The target is the copper chaperone PCu(A)C from Shewanellaceae.

Target sequence: MRMISTIFVALVSVFSSSTFATDVKIDDAWIRAMPPTSRVVPIYLTMENTGSKTVSLTAISSPRGYVEIHQTLMKDGMMRMQQVDKVDISAGGKSKLEPAGFHGMLMNFTDGVPAKGESVPLTLTLSNGDKVSITATVKMSADTEDHSHHH

Starting minibinder sequence: DELEEKIKELGFSKKDVKKIARLIKNAAKNGITEISKYELAIVVEGNLGDILTEEQFEKIAEIFKDYIKSQ

Every structure and binding outcome here comes from computation, with no experimental measurement behind it.

Problem: The first step makes E39D and E45M in helix 3 of the binder. E39 forms a salt bridge with target R32 and a hydrogen bond with target Y44, while E45 rests on target M81. How does the result compare with the starting design?

Solution: Computed binding goes up sharply, and both edits are kept. D39 preserves both polar links, M45 spreads across target M79, R80 and M81, and binder D50 gains a backbone hydrogen bond with target M81. A nonpolar side chain probably suits this methionine-rich patch, though neither edit is tested alone.

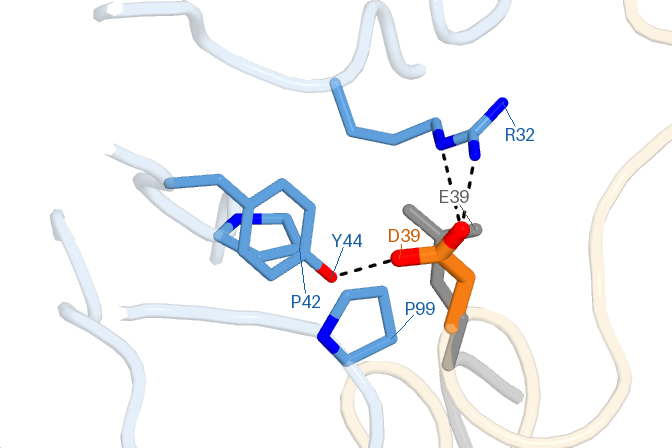
E39D with target R32, P42, Y44 and P99, showing the old side chain in gray, the new in orange and the target residues in blue. Here and below, any dashes link polar atoms that lie close in one sampled model; the discussion ignores those that don't recur across predictions.

Problem: Binder A41, in helix 3, only grazes target M79, and I51, in the following loop, lies against target M78 and R80. What do A41L and I51L do?

Solution: The pair ranks far worse than the best design so far and is dropped. L41 reaches target M79 and L51 keeps the same neighbors, but binder Y38 loses target M79 and binder D50 loses its backbone bond. Added bulk at 41 may displace Y38, although I51L could also contribute.

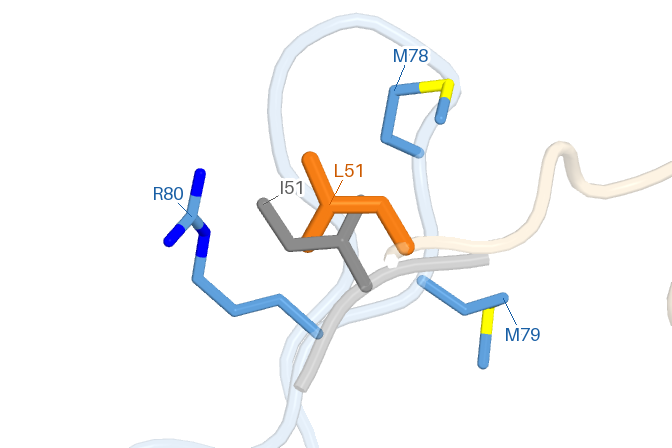
I51L beside target M78, M79 and R80.

Problem: In helix 2, binder N26 touches target P35 and hydrogen-bonds to target T37. How does N26A fare?

Solution: It comes out ahead in the prediction and is carried forward. A26 gives up the hydrogen bond but still meets target P35, and binder N47 gains a hydrogen bond to the backbone of target R39. A small nonpolar group may settle more easily against the proline ring.

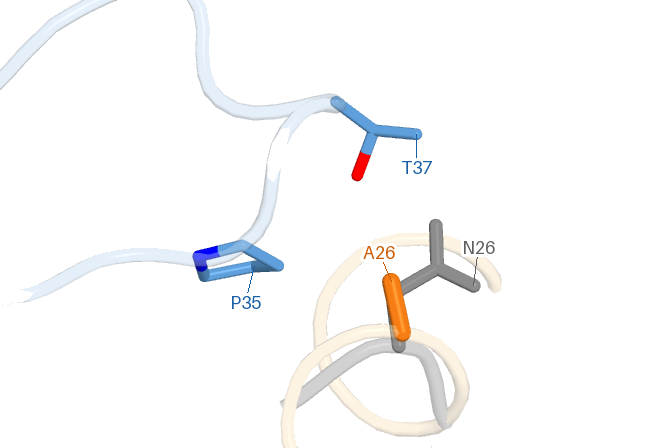
N26A with target P35 and T37.

Problem: This step combines E34R and E54D. Binder loop residue E34 makes a backbone hydrogen bond to target R32. Binder E54, in helix 4, touches target M74 and bonds backbone to backbone with target G77. Which way does the prediction move?

Solution: Computed binding goes down, so neither edit stays. Both hydrogen bonds survive and R34 reaches target A142, but D54 no longer touches target M74. That lost contact, or the positive charge placed near target R32, could be responsible.

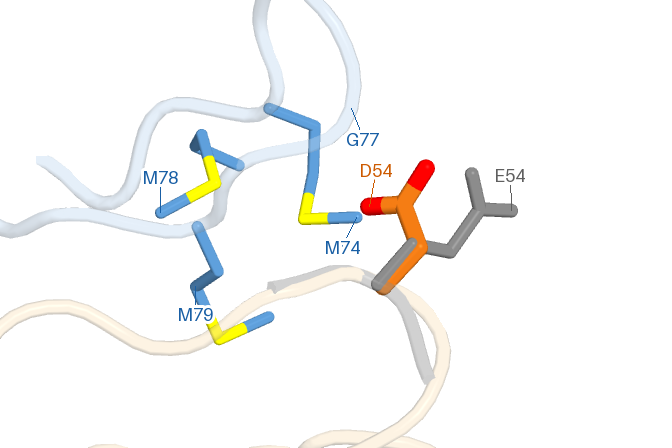
E54D near target M74, G77, M78 and M79.

Problem: Binder M45 lies across target M79, R80 and M81. What happens with the aromatic replacement M45Y?

Solution: The edit is computed to be unfavorable, and M45 remains. Tyrosine hydrogen-bonds to the backbone of target M81 and touches target M105, but leaves target M79 and R80. Flexible methionine probably follows this strand better than a rigid ring does.

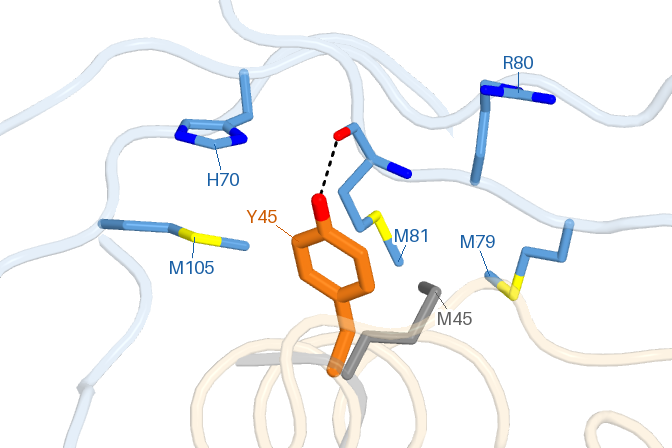
M45Y with target H70, M79, R80, M81 and M105.

Problem: Binder loop residue I32 contacts target M34, P35 and M140, while binder A41 sits at the edge of target M79. How do I32M and A41M compare with the best design so far?

Solution: They bring a large predicted loss and are discarded. M32 adds target A33 to its neighbors, but M41 finds no stable partner, and binder Y38 again loses target M79. Binder A27 and I35 also lose contacts. Crowding at 41 is plausible, though the paired edits leave the cause open.

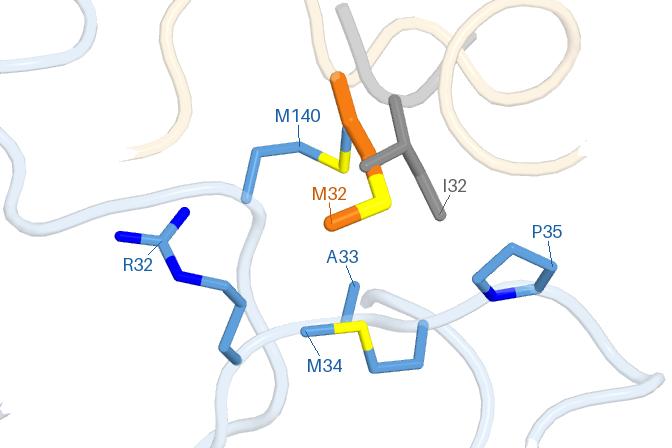
I32M among target R32, A33, M34, P35 and M140.

Problem: Binder E54 leans on target M74 and shares a backbone hydrogen bond with target G77. What is the effect of E54M?

Solution: Computed binding is essentially unchanged, and E54 is retained. Methionine preserves both interactions, suggesting that reach and backbone placement matter more here than charge.

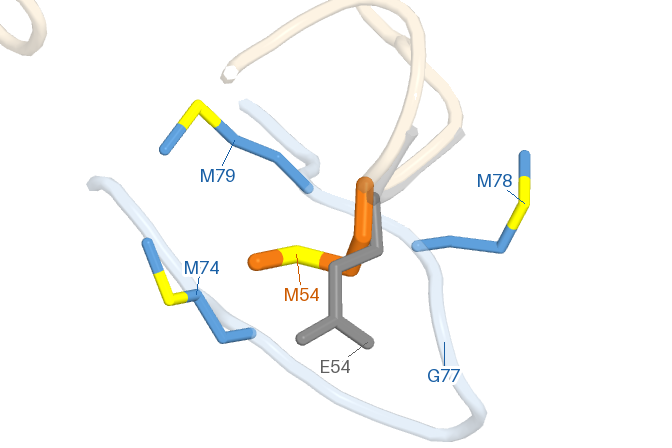
E54M beside target M74, G77, M78 and M79.

Problem: Binder N30, in helix 2, touches target P36. Binder N47, in helix 3, hydrogen-bonds to target S38 and the backbone of target R39. What follows from N30M and N47F?

Solution: The design ranks about the same, and neither edit is adopted. M30 lies against target A33, M34 and P35, and F47 against target T37, S38 and R39. The new packing may roughly offset the lost hydrogen bonds.

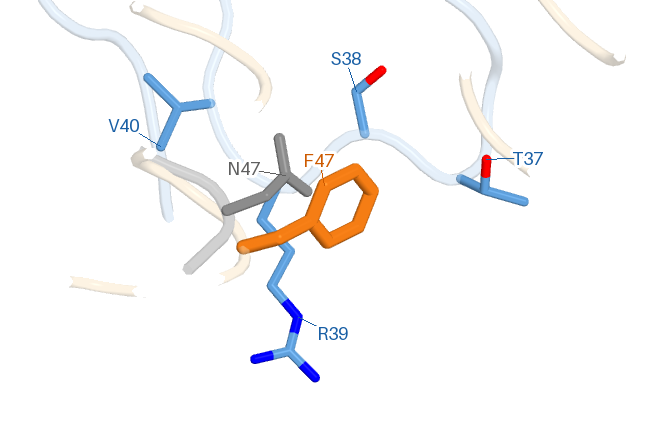
N47F with target T37, S38, R39 and V40.

Problem: Binder S36, in the loop before helix 3, has no lasting contact with the target. What does S36P do?

Solution: This step yields a predicted gain, and the proline is kept. It rests against target R32, and binder Y38 picks up target T72, although binder E34 loses its hydrogen bond and some other packing slips. Proline restricts backbone motion, so it may hold the loop in a useful shape.

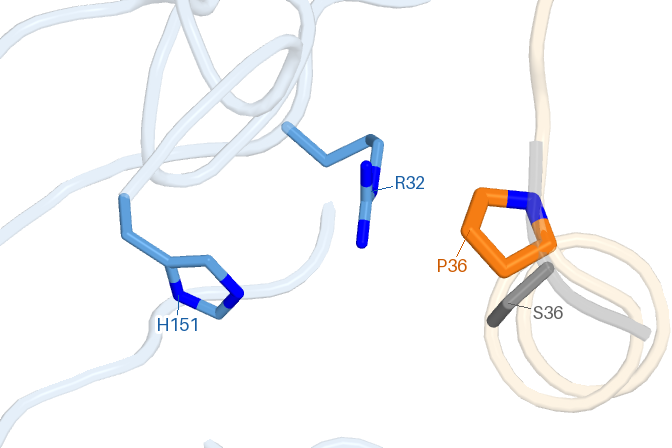
S36P with target R32 and H151.

Problem: Binder D39 pairs with target R32 and Y44, while binder I42, also in helix 3, nestles among target M81, P99, H103 and M105. How do D39N and I42E fare together?

Solution: Computed binding goes down steeply, and both are rejected. N39 hydrogen-bonds to the same partners but cannot form the salt bridge. E42 bonds to target T72 and the backbone of target A100, while losing target P99 and M105. Removing an ion pair and putting a charge in a largely nonpolar pocket could each be costly.

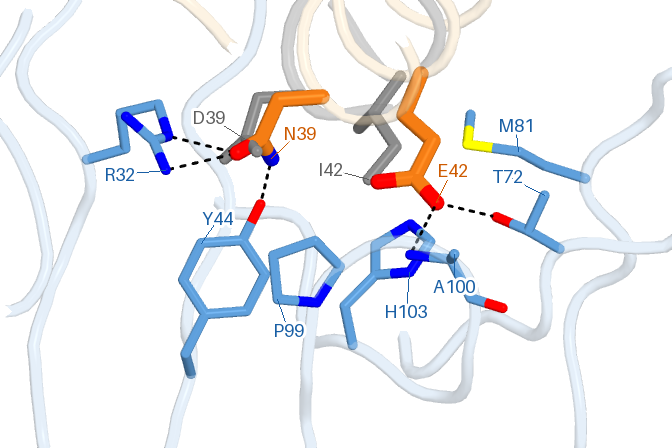
I42E and D39N with target R32, Y44, T72, M81, P99, A100 and H103.

Problem: D39L replaces the binder's partner for target R32 and Y44, and I51M changes the loop residue lying on target M78 and R80. Where does this combination rank?

Solution: It ranks far worse and is set aside. The prediction gives no reliable placement of the binder, so new contacts cannot be described. Leucine can make neither of the aspartate's polar links, a plausible cause that is not separated from I51M.

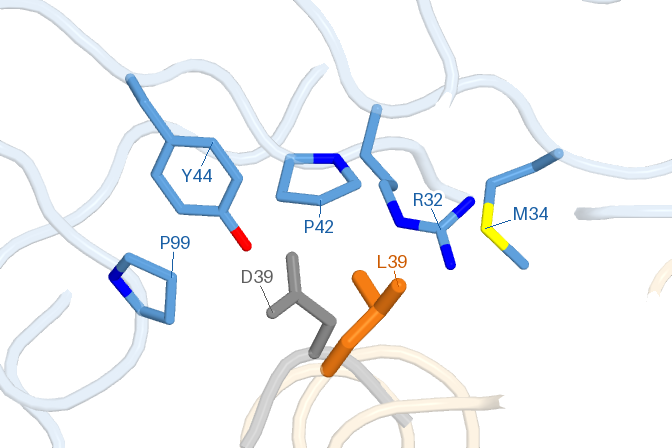
D39L with target R32, M34, P42, Y44 and P99.

Problem: Binder A27, in helix 2, touches target P35, and binder I51 meets target M78 and R80. What comes of A27M with I51P?

Solution: The pair ranks better, and both edits join the best design so far. Each new residue keeps its predecessor's partners. Binder N30 shifts from target P36 to P35, while binder I32 and I35 gain target M140 and R32, respectively. Fuller packing around target P35, a stiffer binder loop, or both may explain the result.

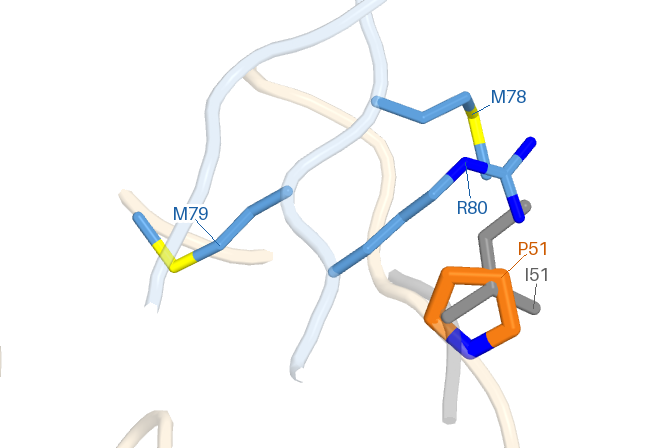
I51P against target M78, M79 and R80.

Problem: Binder L23, in helix 2, also rests on target P35. How does the prediction respond to L23V?

Solution: It shows a loss, so leucine stays. V23 has no consistent target contact, and binder N47 loses its hydrogen bonds to target S38 and R39. Valine is probably too short to support this edge of the interface.

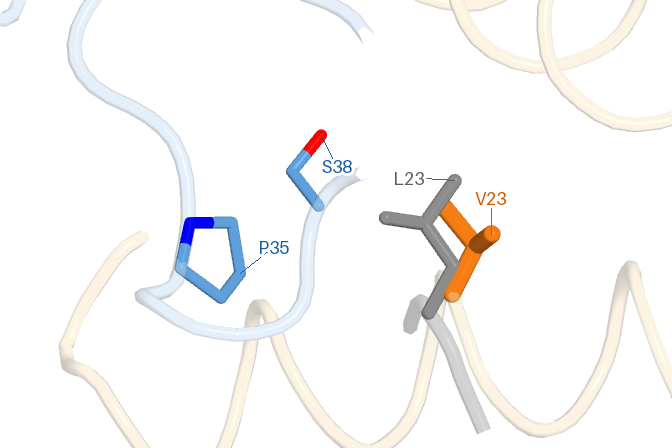
L23V with target P35 and S38.

Problem: The backbone of binder loop residue L52 hydrogen-bonds to that of target M79. What is the outcome of L52P?

Solution: The edit is computed to be strongly unfavorable and is not kept. P52 only brushes target M79, the backbone bond is gone, and binder N47 loses its hydrogen bonds too. Proline lacks an amide hydrogen and constrains the chain, either of which could disrupt this backbone pairing.

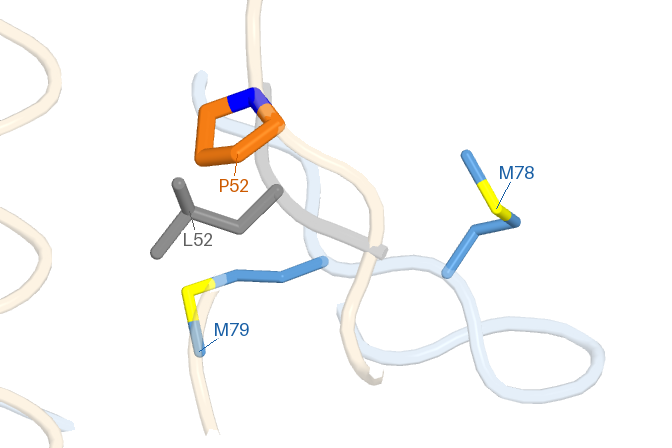
L52P beside target M78 and M79.

Problem: Binder I42 now sits among target P42, Y44, M81, P99, H103 and M105. What does swapping it for its isomer, I42L, do?

Solution: The prediction stays about level, and isoleucine is retained. Leucine keeps only target M81, P99 and H103, while binder P36 and A41 gain contacts with target R32 and M79, respectively. The pocket seems to tolerate another nonpolar shape of the same size.

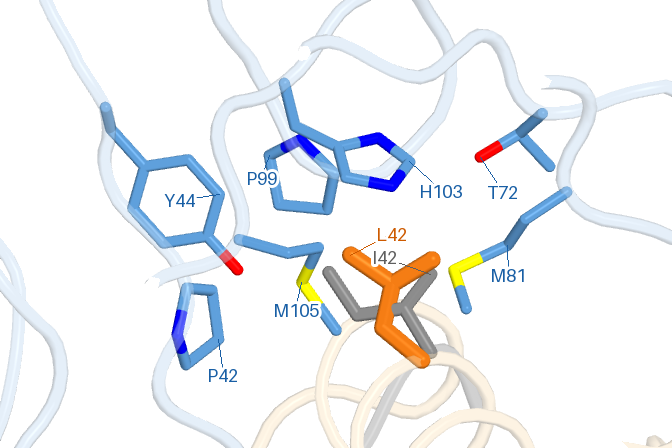
I42L among target P42, Y44, T72, M81, P99, H103 and M105.

Problem: Binder A41 still makes only glancing contact with target M79. How does A41Q fare on its own?

Solution: It comes out behind in the prediction, and alanine stays. Q41 presses against target M79, but binder Y38 loses that contact and binder E54 loses its backbone bond to target G77. Every design with a larger residue at 41 separates Y38 from target M79, suggesting that there is little spare room.

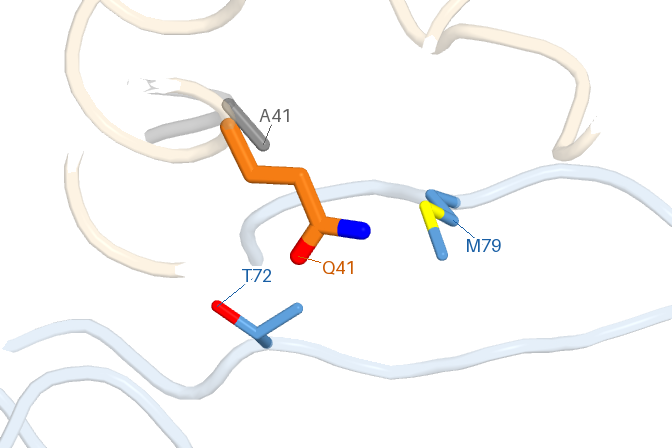
A41Q with target T72 and M79.

The best design overall carries N26A, A27M, S36P, E39D, E45M and I51P, and its predicted binding ranks far better than that of the start.

Final sequence: DELEEKIKELGFSKKDVKKIARLIKAMAKNGITEIPKYDLAIVVMGNLGDPLTEEQFEKIAEIFKDYIKSQ

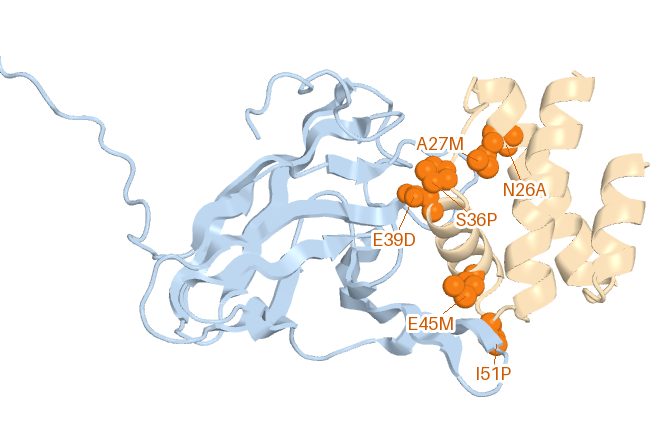
The whole final complex, with the target in pale blue, the binder in pale orange and side chains that differ from the start as orange spheres.

The predictions favor an interface centered on binder helix 3. It offers an acidic residue at 39 to target R32 and Y44, isoleucine or leucine at 42 to the pocket around target M81, P99 and H103, and flexible methionine at 45 to target M79 through M81. Alanine at 41 appears to leave room for binder Y38 on target M79.

On one flank, the favored binder surrounds target P35 with nonpolar L23, A26 and M27. On the other, binder L52 and E54 pair their backbones with target M79 and G77, with a long side chain, charged or neutral, accepted at 54. Proline fits binder loop positions 36 and 51.

The predictions argue against proline at binder position 52, valine at 23, tyrosine at 45 and extra bulk at 41. On the less direct evidence of paired edits, they also disfavor removing the charge at 39 or adding one at 42.